# Mutating a nanobody against a DUF3221 domain-containing protein

The target was a DUF3221 domain-containing protein from Fictibacillus, possibly a single domain of it.

Target sequence: MRYALILITINMLLFGCSSTTFFEGELLENKKVHLIVDCSDEVNRGENNVKDLGYLCKVVVTVKTVFLNENSEKINSEQLQNGANLKIVLYGPSKISKNVESREVEAKEIHMLTD

Starting nanobody, numbered sequentially along the chain: QVQLQESGGGLVQAGGSLRLSCAASGTISIVDVMGWYRQAPGKEREFVATITDSGVTFYADSVKGRFTISRDNAKNTVYLQMNSLKPEDTAVYYCAVLGYSRSFIEYWGQGTQVTVSS

The two are predicted to dock like this:
Amino acid sequence: MRYALILITINMLLFGCSSTTFFEGELLENKKVHLIVDCSDEVNRGENNVKDLGYLCKVVVTVKTVFLNENSEKINSEQLQNGANLKIVLYGPSKISKNVESREVEAKEIHMLTD
Amino acid sequence: QVQLQESGGGLVQAGGSLRLSCAASGTISIVDVMGWYRQAPGKEREFVATITDSGVTFYADSVKGRFTISRDNAKNTVYLQMNSLKPEDTAVYYCAVLGYSRSFIEYWGQGTQVTVSS
């Protein structure tokens, strides 16, 4: 039973890894109502020997979106600098892929990360 | 439909310079991000540089300080000035355009060959 549960869990993780509730990426530009973020690492997650292909995500920002610094303290979106590393928290599981439509996502939370 | 026309590739000696350009034409009314990517023989396509419509730039670490991206928004044209070229810069260089007219759209050019001889 325990080994069978482990095998099922491992298989679900391997096949379910294409979906995520968050991702990390570098901010290219803050356009206020959305961010342009390099999401290449998430697009390539689980791919064998895949190099960075420069995939960009449109991260939609609404009045409900919460911006946090590295200490989880609330900040204003104007404090996000180009080049900042961000954690983008989504409202639910999303598959972020090479399909361009999958790379437009709405942010629940945006965390500024330390290097 | 969007058409991308790259130009400026060629053969150059190491240490030399080339300037690439790419004009976007067609039905995109707004171009948000333009960029350059490259693919060497037997390797995956890799990011080189991007520039937004407001002029914000981002570079791959391997080209920082040697390459400069710029754009002319009126012509929807992006340029890549490549200085201090190395043999490892040898690749097909692709123009890319992302537009937001009604959807998130990604377009690629056909590529232009850059060959840097040692």

Every structure and binding effect described here was computed rather than measured.

1. With D32->Y in the binder's CDR1 and F104->Y in its CDR3, the predicted strength of binding shrank. One mutation replaced a small acid with an aromatic ring, and the other added a hydroxyl to an existing ring. Neither this candidate nor the starting nanobody could be placed reliably on the target, so contacts offered no explanation. The starting sequence remained the baseline.

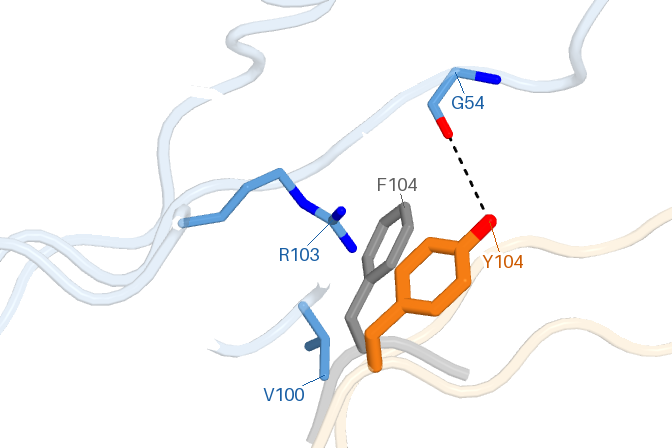
F104->Y near target G54, V100 and R103, with the old binder laid onto the new pose, the old side chain in gray, the new one in orange and target residues in blue. Here and below, any dashes link polar atoms that lie close in one sampled model; the text follows the consensus of the predictions, so the two can differ.

2. In the modelled complex, the candidate carrying F58->Q in CDR2 and Y100->A in CDR3 bound far more favorably than the baseline. A well-defined pose emerged, in which binder Q58 lay against target L28 and hydrogen-bonded to target D38. Binder A100 rested on target H34 and made a backbone hydrogen bond with target K58. Glutamine offered a polar group that phenylalanine lacked, and removing the bulky tyrosine may have let CDR3 approach more closely, though the effects could not be separated. Both mutations entered the baseline.

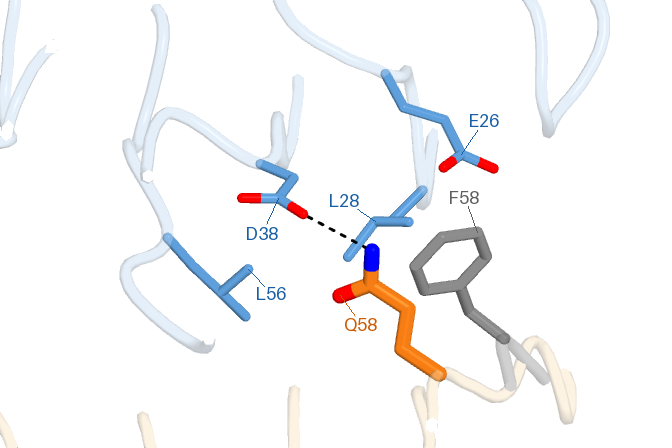
F58->Q with target E26, L28, D38 and L56.

3. Adding S29->E in CDR1 and R102->G in CDR3 was predicted to make binding little different. Binder position 29 had no lasting contact with either side chain. Binder position 102 kept its backbone hydrogen bond to target K58 even as glycine, suggesting that the long, charged arginine was dispensable for this interaction. Neither mutation was carried forward.

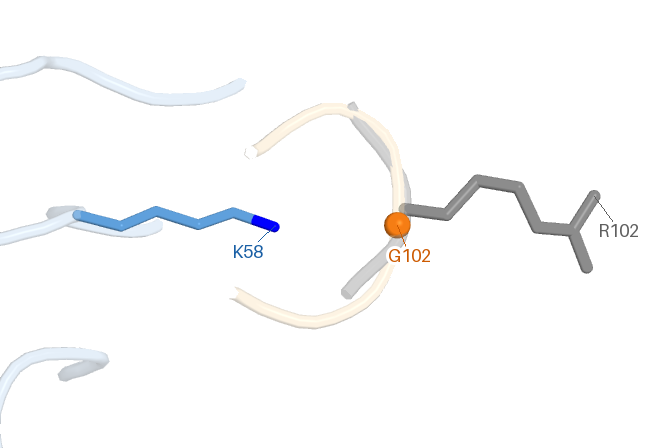
R102->G beside target K58.

4. Binding-wise, the candidate with R102->K and F104->V, both in CDR3, was predicted to be greatly impaired. In the baseline, the ring of binder F104 nestled among target L56, C57, K58, V100, R103 and E104, where strand and helix came together. The candidate had no dependable pose. Since lysine preserved the charge at binder position 102, the likelier cause was that valine was too short to fill the ring's place.

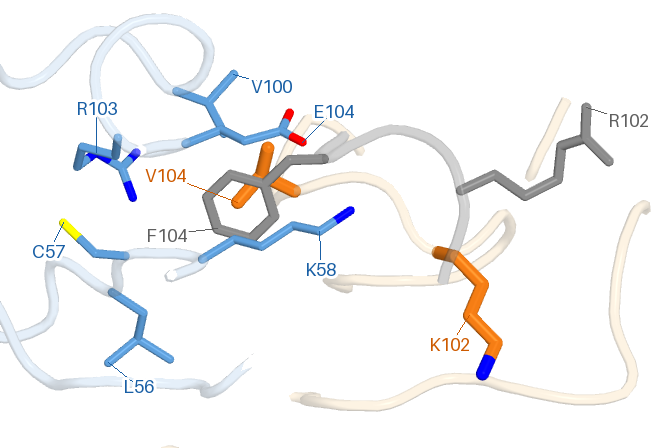
F104->V and R102->K laid onto the baseline pose, with target L56, C57, K58, V100, R103 and E104.

5. The binder was changed by S54->Y in CDR2 and R102->S in CDR3, and what followed was a large predicted impairment. Binder S54 had hydrogen-bonded to target E29, and binder R102 had made the backbone bond to target K58, but the candidate's placement was uncertain. Tyrosine carries its hydroxyl much farther out than serine does, so it may have been unable to make the same bond without crowding the interface.

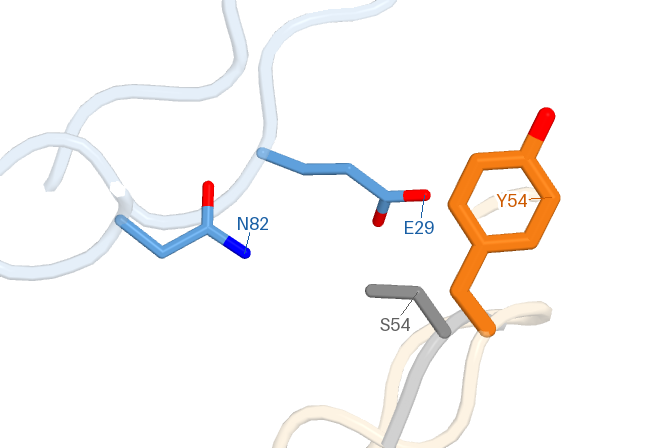
S54->Y near target E29 and N82.

6. For the candidate with S54->F in CDR2 and L98->A in CDR3, computed binding strength shrank sharply. Phenylalanine had no hydroxyl to offer target E29, while alanine removed most of the side chain that binder L98 had pressed against target L56. No reliable pose remained. Losing either the polar link or the leucine-to-leucine packing could have been responsible.

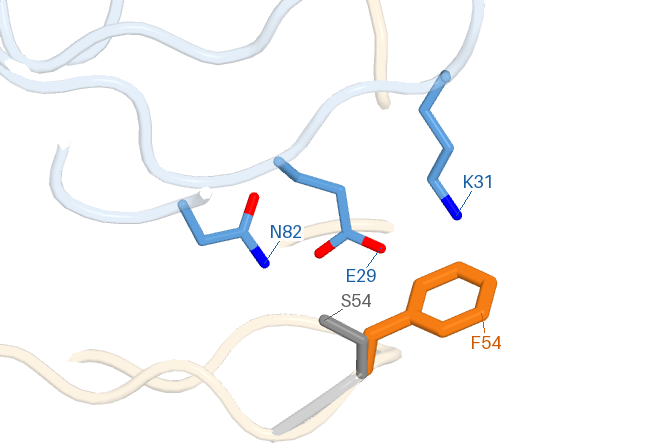
S54->F laid onto the baseline pose, near target E29, K31 and N82.

7. In simulations of the complex, the candidate combining T52->V in CDR2 with L98->A bound far less favorably than the baseline. Binder T52 had also hydrogen-bonded to target E29. Valine is almost the same shape as threonine but has a methyl in place of the hydroxyl, so it could not supply that bond. The pose again became uncertain, although the shared L98->A might have explained both this result and the previous one.

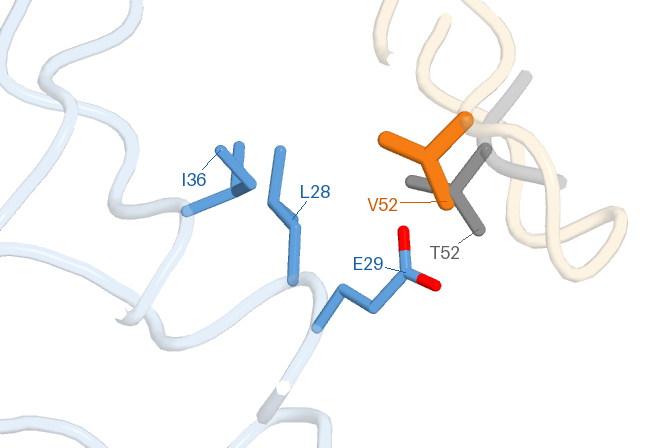
T52->V with target L28, E29 and I36.

8. Adding D53->I in CDR2 and F104->I in CDR3 was expected to make binding much weaker. Binder D53 had formed a salt bridge with target K31 while sitting near the like charge of target E29. Isoleucine removed the attraction along with any repulsion. At binder position 104 it stayed hydrophobic but lacked the broad, flat ring. Either loss might have explained why the candidate found no convincing placement.

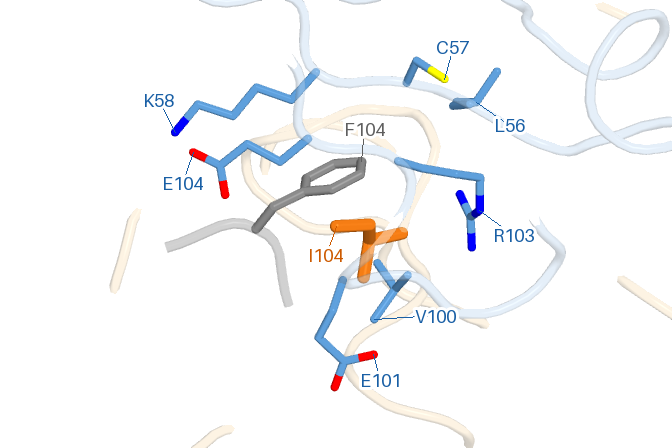
F104->I laid onto the baseline pose, among target L56, C57, K58, V100, E101, R103 and E104.

9. In terms of predicted binding, the candidate with D32->Q and F104->N was severely impaired. Binder D32 had only grazed target K31 and H34, whereas binder F104 had been extensively packed. Putting a small polar amide in the ring's place therefore seemed the more probable cause, but there was no trustworthy pose in which to check this.

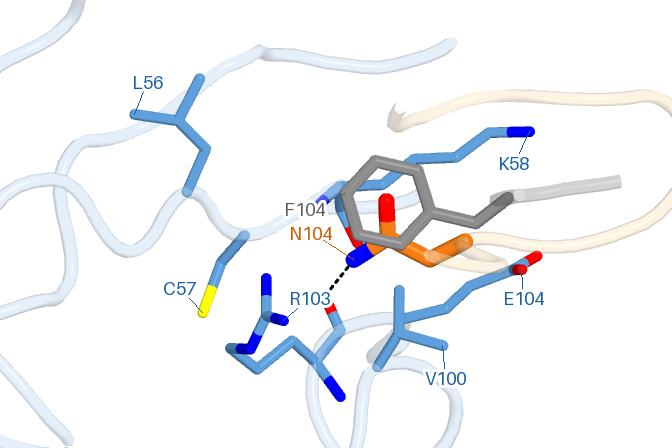
F104->N with target L56, C57, K58, V100, R103 and E104.

10. The binder received D32->L and A100->S, and the computed consequence was a large impairment. Binder L32 merely brushed target H34 and I36. Binder S100 kept neither alanine's packing against target H34 nor its backbone bond to target K58, and binder R102 lost its backbone bond too. Framework E44 of the binder was no longer near the like-charged target D52, but any relief was evidently insufficient. The pattern suggested that even an added hydroxyl could unsettle this stretch of CDR3, though D32->L may have contributed.

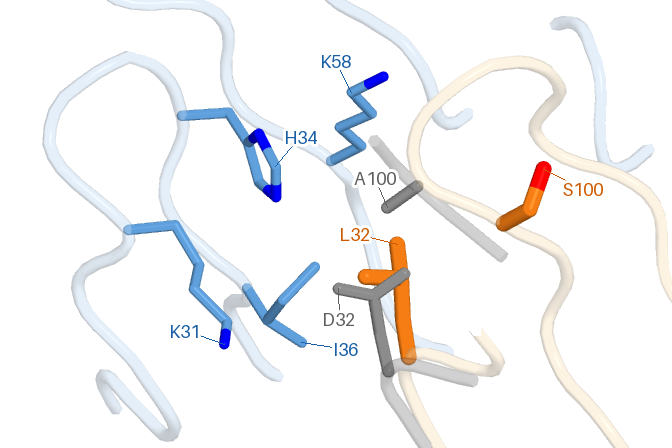
A100->S and D32->L near target K31, H34, I36 and K58.

11. With Q58->K in CDR2 and G99->I in CDR3, the predicted strength of binding grew. Binder K58 stayed against target L28 and replaced glutamine's hydrogen bond with salt bridges to target E26 and D38. Lysine seemed well suited to this patch, with a hydrocarbon stem for the leucine and a positive tip for the acids. Binder F104 also gained a backbone hydrogen bond to target E104. Binder position 99 made no persistent contact before or after, but replacing glycine may have helped by stiffening the loop. Both mutations joined the baseline.

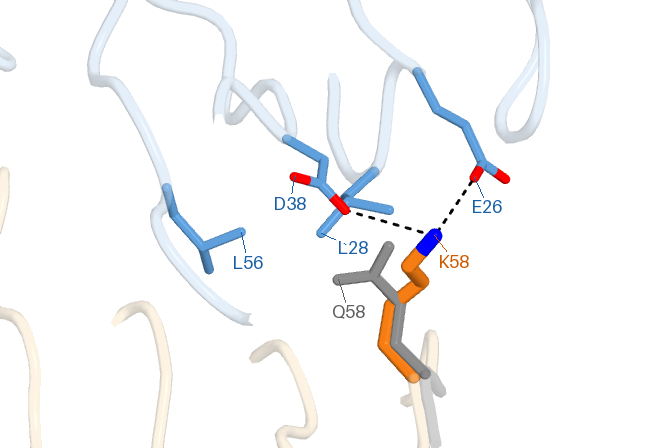
Q58->K with target E26, L28, D38 and L56.

12. When modelled with the target, the candidate carrying D32->R and D53->N bound far less favorably than the new baseline. In that baseline, binder D32 hydrogen-bonded to target H34, and binder D53 paired with target K31. The mutations removed both acids and introduced a positive charge, which plausibly suited this lysine and histidine patch poorly. The candidate could not be positioned with any certainty.

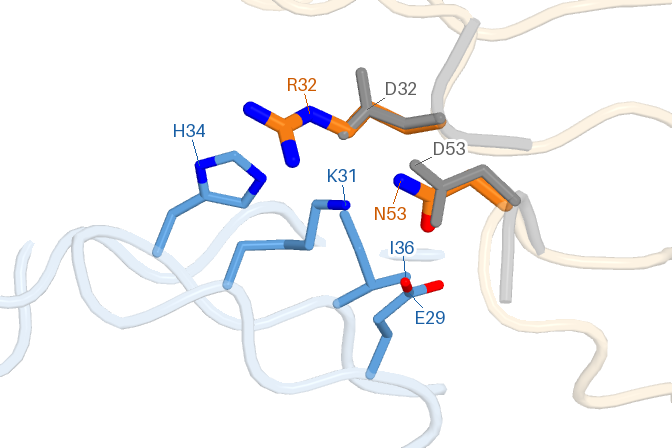
D32->R and D53->N laid onto the baseline pose, near target E29, K31, H34 and I36.

13. Introducing V33->F in CDR1 and R102->N in CDR3 was predicted to make binding much weaker. Locally little changed: binder F33 still touched target L56, and binder N102 kept the backbone bond to target K58. However, binder V56 in CDR2 lost its packing against target L28 and N82. The larger ring may have wedged the neighboring loop away, which would put the cost of the mutation somewhere other than its own site.

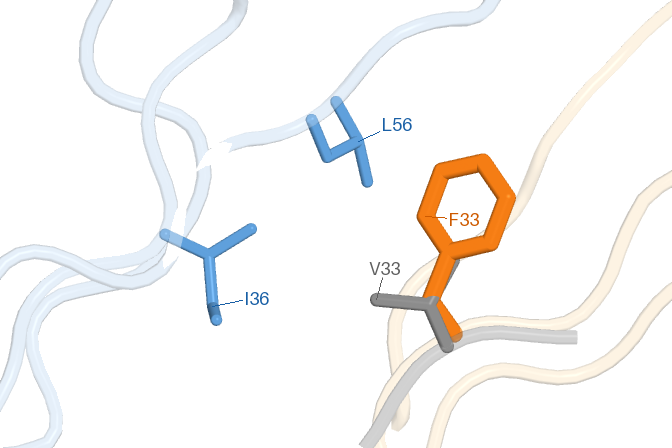
V33->F beside target I36 and L56.

14. As for computed binding, the candidate with D32->M and F104->L was heavily impaired. Binder M32 traded the hydrogen bond to target H34 for packing against target H34 and I36. Binder L104 still reached target K58, V100 and R103 and kept its backbone bond, but no longer packed against target L56, C57 or E104. Binder V56 also came away from target L28 and N82, and binder A100 from target H34. Leucine appeared to fill the ring's site only partly, although either mutation could have caused the wider loosening.

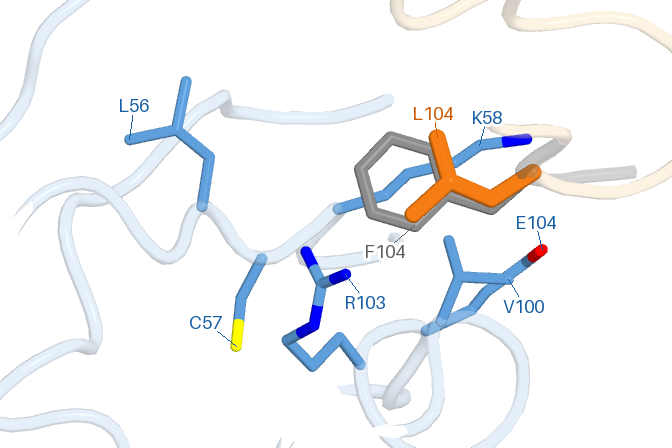
F104->L among target L56, C57, K58, V100, R103 and E104.

15. The binder was altered by K58->N and F104->Q, and a steep loss of predicted binding followed. Short, neutral asparagine could not form the salt bridges to target E26 and D38, and polar glutamine was probably a poor substitute for the packed ring. With both apparent anchors changed at once, no credible pose was left.

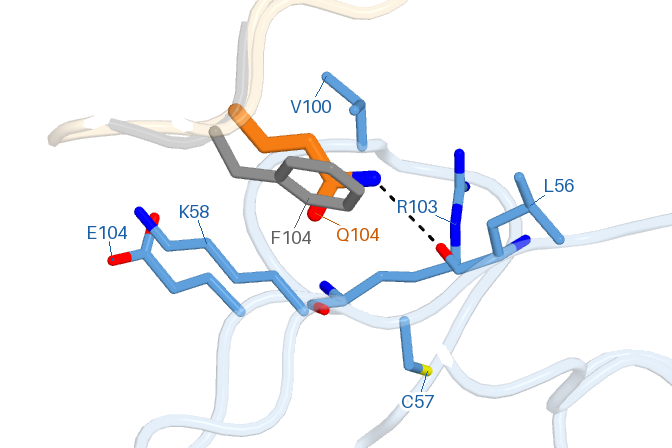
F104->Q with target L56, C57, K58, V100, R103 and E104.

16. For the candidate with K58->F and L98->I, modelled binding strength fell far below the baseline. Binder position 58, back to its original phenylalanine, still lay against target L28 but had no salt bridges. Binder I98 maintained the contact with target L56. The missing charge pairs were the most visible explanation, though isoleucine's different branching may also have mattered.

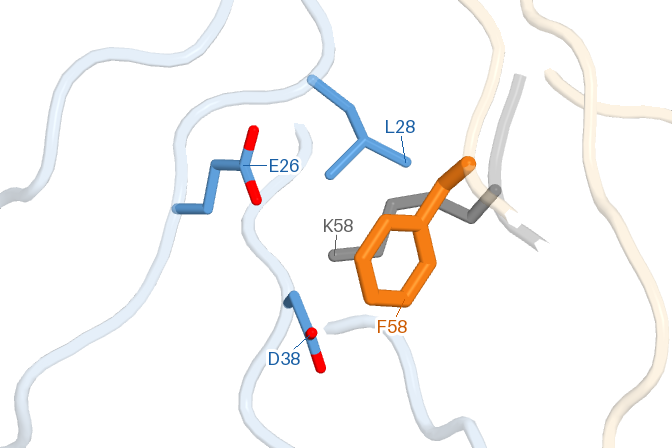
K58->F near target E26, L28 and D38.

17. In the simulated complex, the candidate with V33->F and K58->H bound much less favorably than the baseline. Binder F33 spread across target L28, I36 and L56, yet binder V56 again lost target L28 and N82, strengthening the suspicion that the ring displaced CDR2. Binder H58, shorter than lysine and mostly uncharged, scarcely reached target E26 and D38. The backbone bond from binder F104 to target E104 also disappeared.

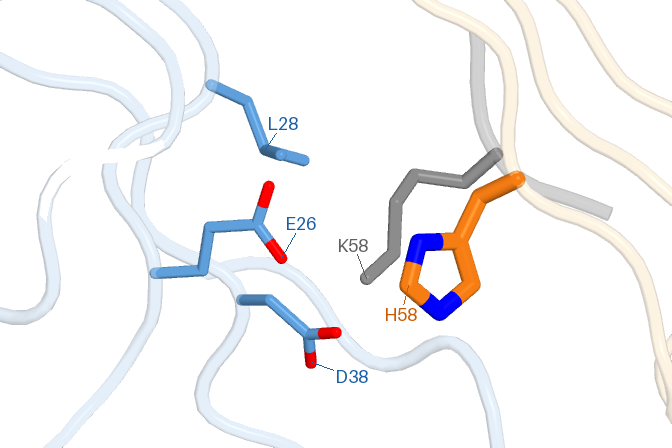
K58->H near target E26, L28 and D38.

18. Adding R102->G and I105->S, both in CDR3, was predicted to make binding tighter. Binder G102 preserved the backbone bond to target K58, while binder S105 lightly touched target V100, where isoleucine had made no sustained contact. These small differences did not explain the gain. R102->G had been part of a neutral pair in candidate 3, which hinted at I105->S or the combination, but the baseline had changed since then. Both mutations were kept.

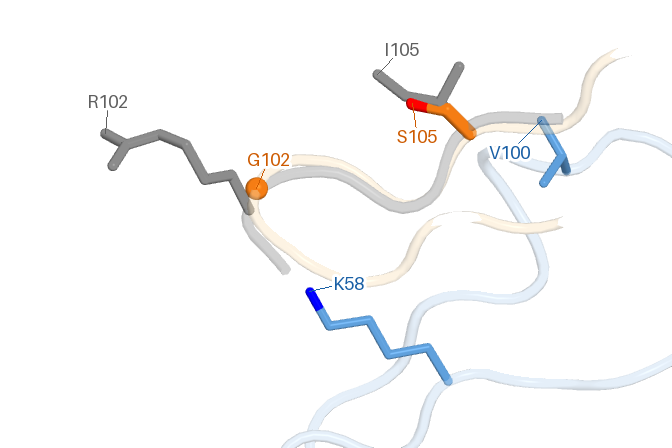
R102->G and I105->S with target K58 and V100.

Candidate 18 was the best design overall, with a well-defined modelled interface and far better predicted binding than the starting nanobody. Its net changes were F58->K, G99->I, Y100->A, R102->G and I105->S.

Final nanobody: QVQLQESGGGLVQAGGSLRLSCAASGTISIVDVMGWYRQAPGKEREFVATITDSGVTKYADSVKGRFTISRDNAKNTVYLQMNSLKPEDTAVYYCAVLIASGSFSEYWGQGTQVTVSS

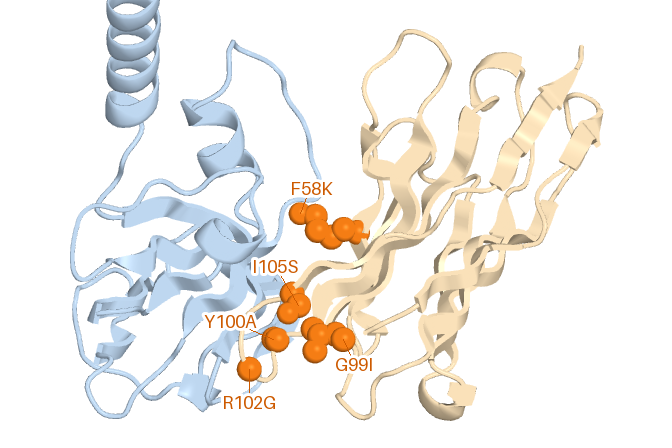
The whole final complex, with the target in pale blue, the binder in pale orange and the side chains that differ from the start as orange spheres.

Against this target, the predictions favored a long, positive side chain at binder position 58, lying across target L28 to reach target E26 and D38. They also favored phenylalanine at binder position 104, between the target's L56 to K58 strand and its V100 and R103. Alanine suited binder position 100, and glycine sufficed at 102, both making backbone bonds to target K58.

Around these, the favored binder kept acids at D32, D53 and E106, facing target H34, K31 and R103 respectively. It kept small hydroxyl side chains at T52 and S54, although only T52 still bonded to target E29 in the final model. Aliphatic binder V33 and L98 covered target L56, and binder V56 met target L28 and N82. The binder's framework Y37 and F47, never mutated, engaged the target loop containing L53 and G54.

The predictions disfavored smaller or polar replacements for binder F104, aromatic bulk at binder positions 33 and 54, serine at 100, trimming L98, and removing the charges at 32, 53 or 58. Because every candidate carried a pair of mutations, each of these preferences remained an inference from combined changes.